User: How can a binder grip a mostly helical site where charged side chains, which need water or polar partners, lie beside greasy ones? The target is a bacterial DUF465 domain-containing protein, and the binder is a nanobody.

Target: MSETGHDLHSLFPGQGPALHALKLQDAHFRTLAEQHHDVTLEIQRIEDGLVAASDQRVEALKKQRLQLLDEVAALVAAHEAA

Starting nanobody: QVQLQESGGGLVQPGGSLRLSCAASGLISTRNVRSWYRQAPGKERELVATTSSSGSFTQYADSVKGRFTISRDNAKNTVSLQMNSLKPEDTAVYYCNLFIEIGGRSEDYWGQGTQVTVSS

This is the structural model for those sequences.
Amino acid sequence: MSETGHDLHSLFPGQGPALHALKLQDAHFRTLAEQHHDVTLEIQRIEDGLVAASDQRVEALKKQRLQLLDEVAALVAAHEAA
Amino acid sequence: QVQLQESGGGLVQPGGSLRLSCAASGLISTRNVRSWYRQAPGKERELVATTSSSGSFTQYADSVKGRFTISRDNAKNTVSLQMNSLKPEDTAVYYCNLFIEIGGRSEDYWGQGTQVTVSS
């Protein structure tokens, strides 16, 4: 079934103000957030049976999502260190 | 050019533990995702665990959650899989995988596999 907790606020608890500031101030963050949302939605559609995809496609999407999270985490960390 | 070498497989009793390791060599992007897969006789290869480039984000197959832990040591280009509370159904060849996405193109690299046997 679908997994809860894949949105960025759920994945970065207590860091809502940093996420909000980055959304307003950082174009790279906005690109990463859009990409993460798109990949998350595509995985959900495949797992819900709305879109056909190979196992390899879903696995690649899940790996891409983890890579996007690392990039967001780096931006959040840099923002809080400033 | 990227080469992966698994180690740590073997024969273990149910309830036992093993730690698999996978060393990567060659020209490797720092942005790589490491995974463990397994394939039991007569079954399709399945993803077991995956970890992000920093090691901070992980995902596990439901059948191994709470029993297996993936970790990585980026200074040594090594990923490990700690397998606790092993069951006969964990018997499989385990493969490490290194995934890179460059310019929208995905590349996967595979080790040759290490056998894990859990005898009941």
């Amino acid at each position: 079934m679908s997994e809860t907790g894949h949105d960025l606020h759920s994945l970065f608890p207590g860091q809502g103000p940093a996420l909000h500031a980055l959304k307003l101030q950082d174009a790279h963050f906005r690109t990463l957030a859009e990409q993460h949302h798109d990949v998350t939605l595509e995985i959900q559609r495949i797992e819900d049976g709305l879109v056909a995809a190979s196992d390899q496609r879903v696995e690649a999407l899940k790996k891409q999502r983890l890579q996007l999270l690392d990039e967001v985490a780096a931006l959040v960390a840099a923002h809080e260190a400033a | 050019q990227v080469q992966l070498q698994e180690s740590g497989g073997g024969l273990v009793q149910p309830g036992g533990s093993l730690r698999l390791s996978c060393a990567a060599s060659g020209l490797i992007s720092t942005r790589n995702v490491r995974s463990w897969y397994r394939q039991a006789p007569g079954k399709e290869r399945e993803l077991v665990a995956t970890t992000s480039s920093s090691g901070s984000f992980t995902q596990y197959a439901d059948s191994v959650k709470g029993r297996f832990t993936i970790s990585r040591d980026n200074a040594k280009n090594t990923v490990s899989l700690q397998m606790n509370s092993l069951k006969p159904e964990d018997t499989a060849v385990y493969y490490c995988n290194l995934f890179i996405e460059i310019g929208g193109r995905s590349e996967d690299y595979w080790g040759q596999g290490t056998q894990v046997t859990v005898s009941s």

Advisor: It has to cover nonpolar surface without stranding charges. Here the target mixes Glu59, Lys63, Asp70 and Glu71 with Phe12, Leu66 and Leu69. All structures and binding effects are computed predictions, not measurements. Numbering is sequential along each chain, not an antibody scheme, and each mutant is compared with the parent, the best design so far.

User: What do Ser35His and Ser56Asn do to the nanobody?

Advisor: The mutant is predicted to bind far worse. Ser35 in CDR1 only grazes target Lys63, as Ser56 in CDR2 does target Asp70. The mutant cannot be placed reliably, and neither edit can be blamed alone.

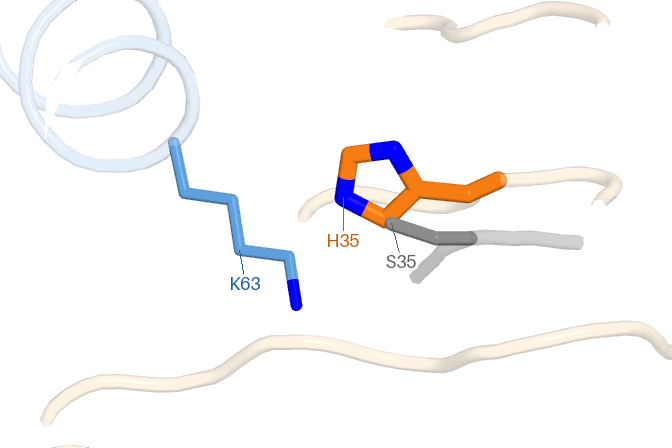
Ser35His near target Lys63, with the old side chain gray, the new one orange and target residues blue. The close-ups each come from a single predicted structure, whose polar contacts are dashed; only those that persist from model to model count as bonds in the text.

User: And Ser35Gln with Ser52Thr?

Advisor: The modelled interaction gets much weaker. In the parent, CDR2's Ser52 rests against target Leu66 and hydrogen-bonds to Asp70. Either larger side chain might crowd the interface, but no dependable structure shows it.

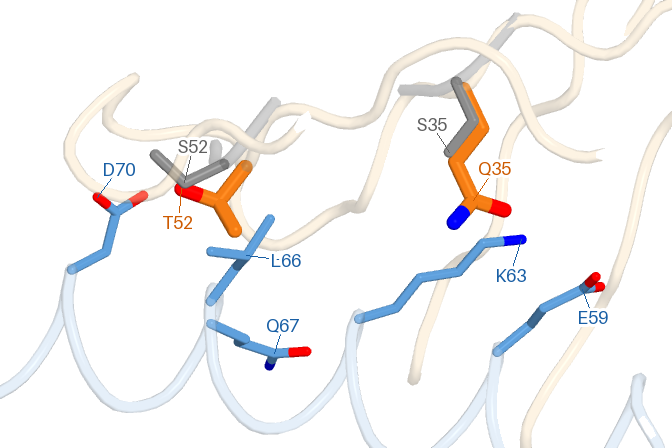
Ser35Gln and Ser52Thr overlaid on the parent's pose, with target Lys63, Leu66 and Asp70.

User: What about Ser35Leu alone?

Advisor: Predicted binding is far worse, with no clear docking arrangement. Every larger residue so far accompanies a loss, suggesting little room beside target Lys63.

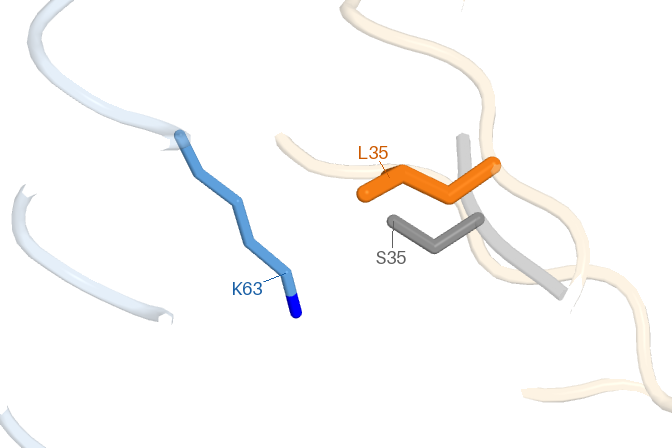
Ser35Leu beside target Lys63.

User: How does Arg31Gln fare?

Advisor: It is predicted to bind much worse. Arg31 in CDR1 forms a salt bridge with target Glu71, which neutral glutamine cannot do. That is a plausible cause, though the mutant's own contacts are uncertain.

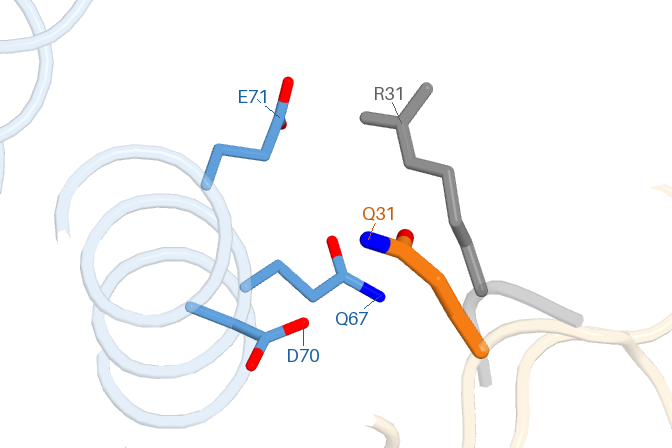
Arg31Gln with target Gln67, Asp70 and Glu71.

User: And Ser54Tyr?

Advisor: The modelled interaction weakens sharply. Ser54 in CDR2 holds target Asp70 through backbone and side-chain hydrogen bonds. No reliable complex emerges with tyrosine, whose ring probably carries the hydroxyl too far out to replace serine's.

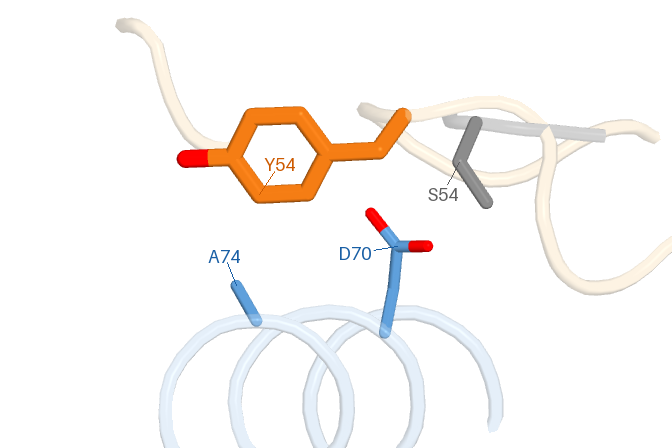
Ser54Tyr with target Asp70 and Ala74.

User: What happens with Glu101Lys?

Advisor: This mutant is predicted to bind better and becomes the parent. At this CDR3 position, both residues lie against target Gln64 and hydrogen-bond to it, so the contacts do not explain the gain. A positive charge may better suit a target that is acidic overall.

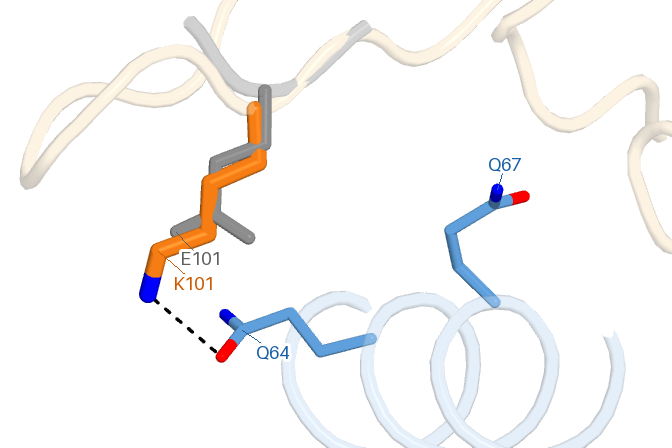
Glu101Lys with target Gln64 and Gln67.

User: What of Thr51Asp with Ser52Glu?

Advisor: Predicted binding is much worse, and the placement is unreliable. In the parent's CDR2, Thr51 skims target Leu66, while Ser52 contacts Leu66 and hydrogen-bonds to Asp70. New carboxylates could repel Asp70, though the edits' effects cannot be separated.

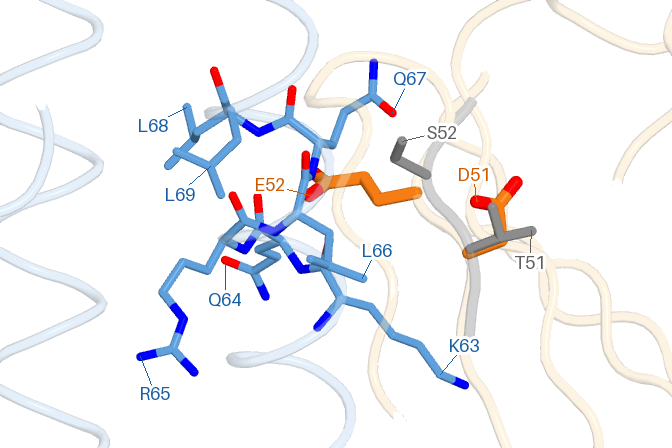
Thr51Asp and Ser52Glu overlaid on the parent's pose, with target residues Lys63 through Leu69.

User: And Phe57Ser?

Advisor: The modelled interaction becomes far weaker. Phe57 in CDR2 spreads its ring across target Phe12, Leu69, Asp70 and Ala73. Serine yields no trustworthy complex, and is presumably too small and polar to cover that largely nonpolar patch.

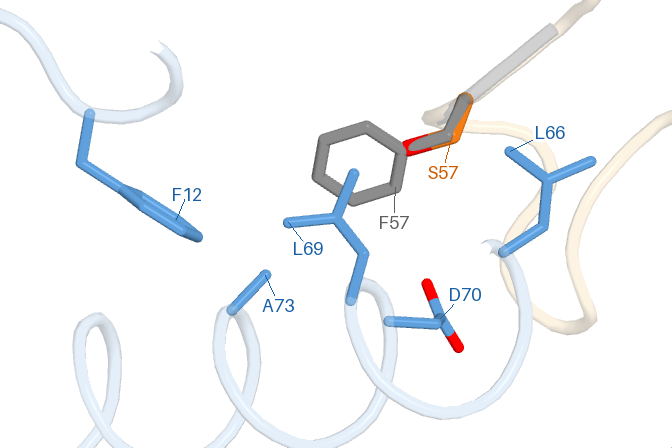
Phe57Ser with target Phe12, Leu69, Asp70 and Ala73.

User: How about Phe57Leu?

Advisor: It is predicted to bind worse. Leucine keeps target Leu69 and Asp70 and adds Leu66, but loses Phe12 and Ala73. Nearby hydrogen bonds rearrange, and binder Leu47 leaves target Glu59. Hydrophobicity alone seems not to replace the ring's reach.

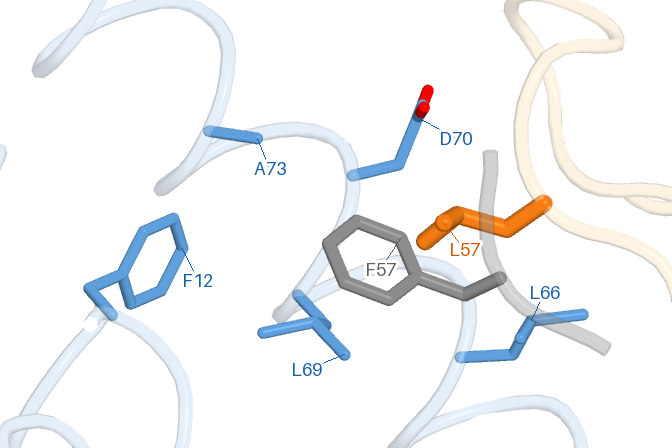
Phe57Leu with target Phe12, Leu66, Leu69 and Ala73.

User: What do Ser53Ala and Phe99Trp do together?

Advisor: The modelled interaction gets stronger, and both edits join Lys101 in the parent. In CDR2, Ala53 gives up serine's hydrogen bond to target Gln67 but keeps the backbone bond to Asp70. In CDR3, Trp99 lies against target Lys63 and Gln64 as phenylalanine does, but loses Ala60. Binder Gln59 gains a hydrogen bond to target Arg65, while binder Lys101 retains only its hydrogen bond to target Gln64. The broader ring may cover those long side chains better, but neither edit can be credited alone.

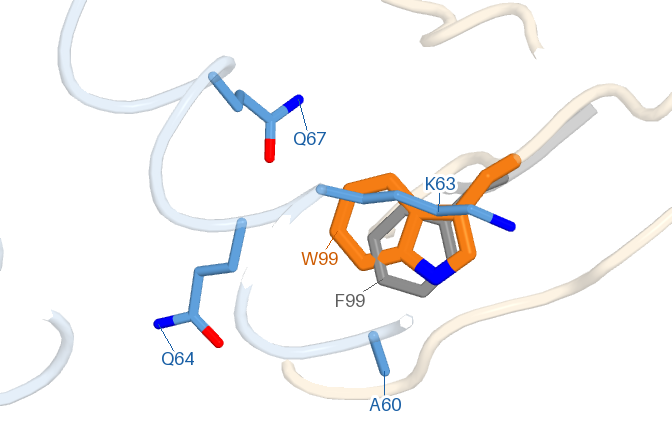
Phe99Trp with target Ala60, Lys63 and Gln64.

User: And Phe57Ile with Lys101Gln?

Advisor: The pair is predicted to bind far worse. Ile57 trades target Phe12 and Ala73 for Leu66, and Gln101 loses the hydrogen bond to target Gln64. Binder Gln59 also releases target Arg65. Either edit could contribute.

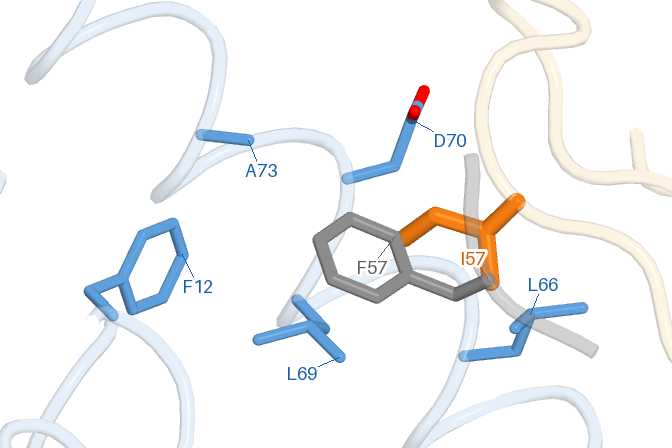
Phe57Ile with target Phe12, Leu66, Leu69 and Ala73.

User: What about Arg31Tyr with Asn97Leu?

Advisor: The modelled interaction is much weaker, with no settled arrangement. In this parent, Arg31 only brushes target Gln67, while Asn97 in CDR3 hydrogen-bonds to target Lys63. Leucine cannot make that bond and tyrosine removes a positive charge, so both may matter.

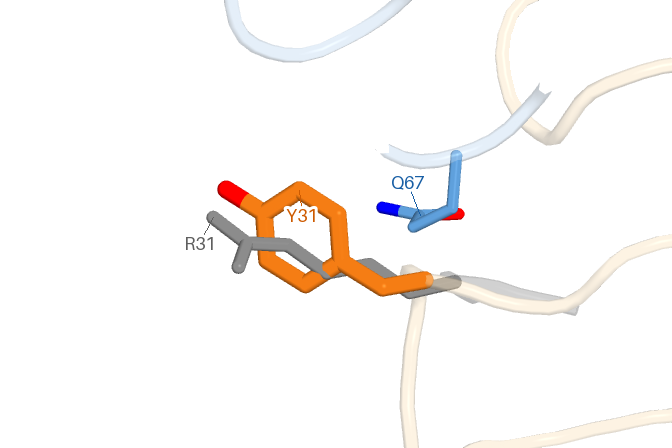
Arg31Tyr near target Gln67.

User: How does Ser52Val fare?

Advisor: Predicted binding gets far worse. Valine touches target Leu66 and Asp70 but has no hydroxyl to bond to the carboxylate, probably leaving that charge less well satisfied. Binder Phe57 also loses target Phe12, and binder Gln59 loses target Arg65.

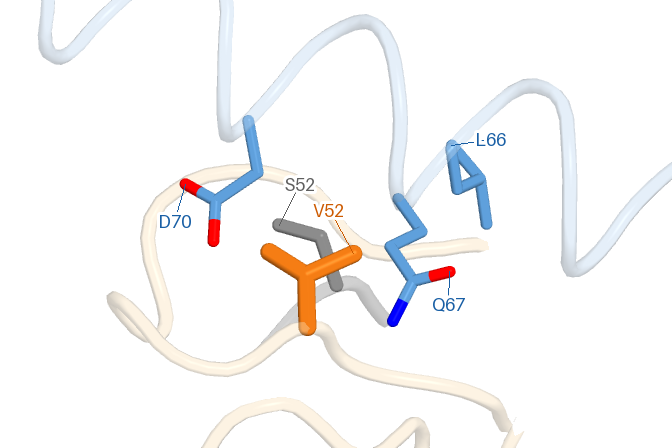
Ser52Val with target Leu66, Gln67 and Asp70.

User: And Ser35Tyr with Phe57Asn?

Advisor: This mutant is predicted to bind much worse, and its contacts cannot be read reliably. It adds bulk beside target Lys63 and removes the ring from the Phe12 patch. The earlier single edits suggest that either could hurt.

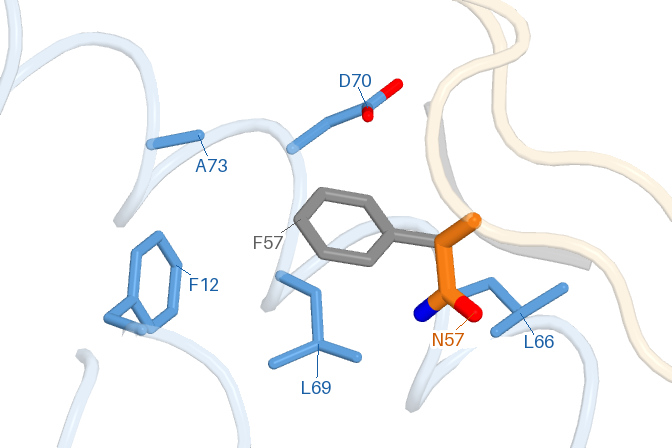
Phe57Asn overlaid on the parent's pose, with target Phe12, Leu69 and Ala73.

User: What does Phe57Val do?

Advisor: It makes the modelled interaction far weaker. Like leucine and isoleucine, valine meets target Leu66, Leu69 and Asp70 but misses Phe12 and Ala73. Binder Ala53's backbone bond moves from target Asp70 to Gln67, suggesting that the loop resettles around the shorter side chain.

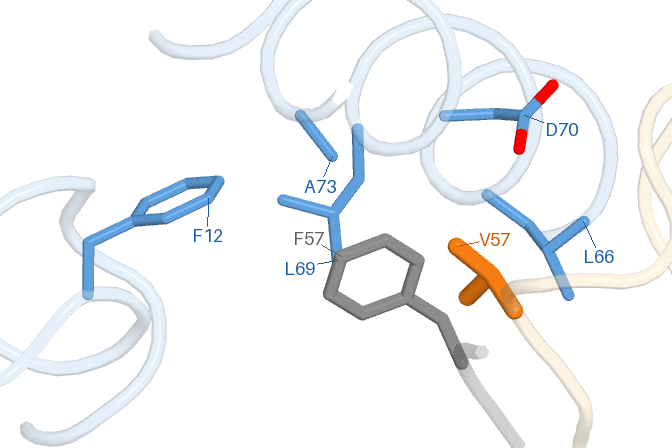
Phe57Val with target Phe12, Leu66, Leu69 and Ala73.

User: And Thr50Tyr?

Advisor: Binding is predicted to be far worse. Thr50 in CDR2 sits against target Leu66. Tyrosine keeps that contact and reaches target Lys62, but the nanobody shifts and its Gln59 loses the bond to target Arg65. The ring seems too bulky for the original fit.

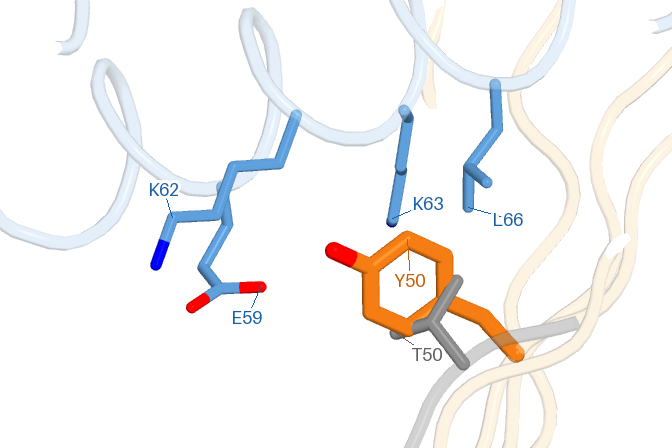
Thr50Tyr with target Lys62 and Leu66.

User: What about Ser54Asp?

Advisor: The modelled interaction weakens greatly. Serine's hydrogen bonds to target Asp70 give way to a close pair of negative charges, which probably repel. Binder Ser52 also loses its hold on target Leu66, and binder Phe57 on target Asp70 and Ala73.

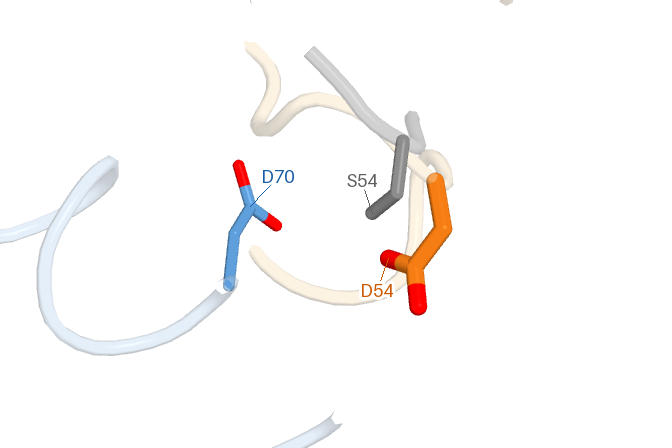
Ser54Asp beside target Asp70.

User: And Ser56Arg?

Advisor: The mutant is predicted to bind better, so the edit is kept. Where serine hardly reaches target Asp70, arginine lies against target Phe12, and binder Gln59 gains contact with target Lys62. Arginine's long chain and flat, positive tip suit an aromatic neighbor, which may explain the gain.

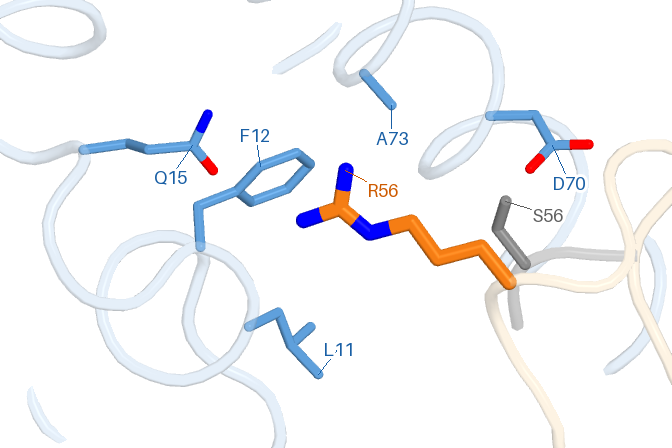
Ser56Arg with target Leu11, Phe12, Gln15 and Asp70.

User: Which design is best overall?

Advisor: The one carrying Ser53Ala, Ser56Arg, Phe99Trp and Glu101Lys. It is predicted to bind far better than the start, and its interface is modelled with confidence.

Final nanobody: QVQLQESGGGLVQPGGSLRLSCAASGLISTRNVRSWYRQAPGKERELVATTSASGRFTQYADSVKGRFTISRDNAKNTVSLQMNSLKPEDTAVYYCNLWIKIGGRSEDYWGQGTQVTVSS

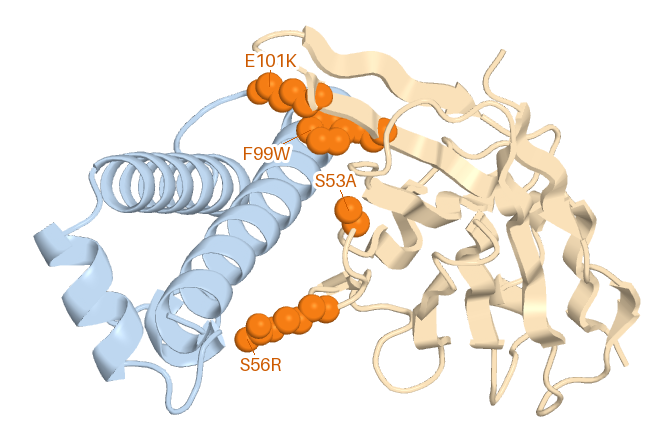
The whole final complex, with the target pale blue, the binder pale orange and side chains that differ from the start as orange spheres.

User: What does this target want from a binder?

Advisor: The predictions favor small hydrogen-bond donors at binder positions 52 and 54 for target Asp70, and an aromatic ring at 57 spanning target Phe12, Leu69 and Ala73, with binder Arg56 alongside. Target Lys63 is met by polar partners in binder Tyr37, Asn97 and Asp108, and covered by binder Val33 and Trp99. Positive residues are favored at binder positions 31 and 101.

On the binder, the predictions argue against bulk at 35, 50 and 54, smaller side chains at 57, losing the hydroxyl at 52, and placing acidic residues near target Asp70.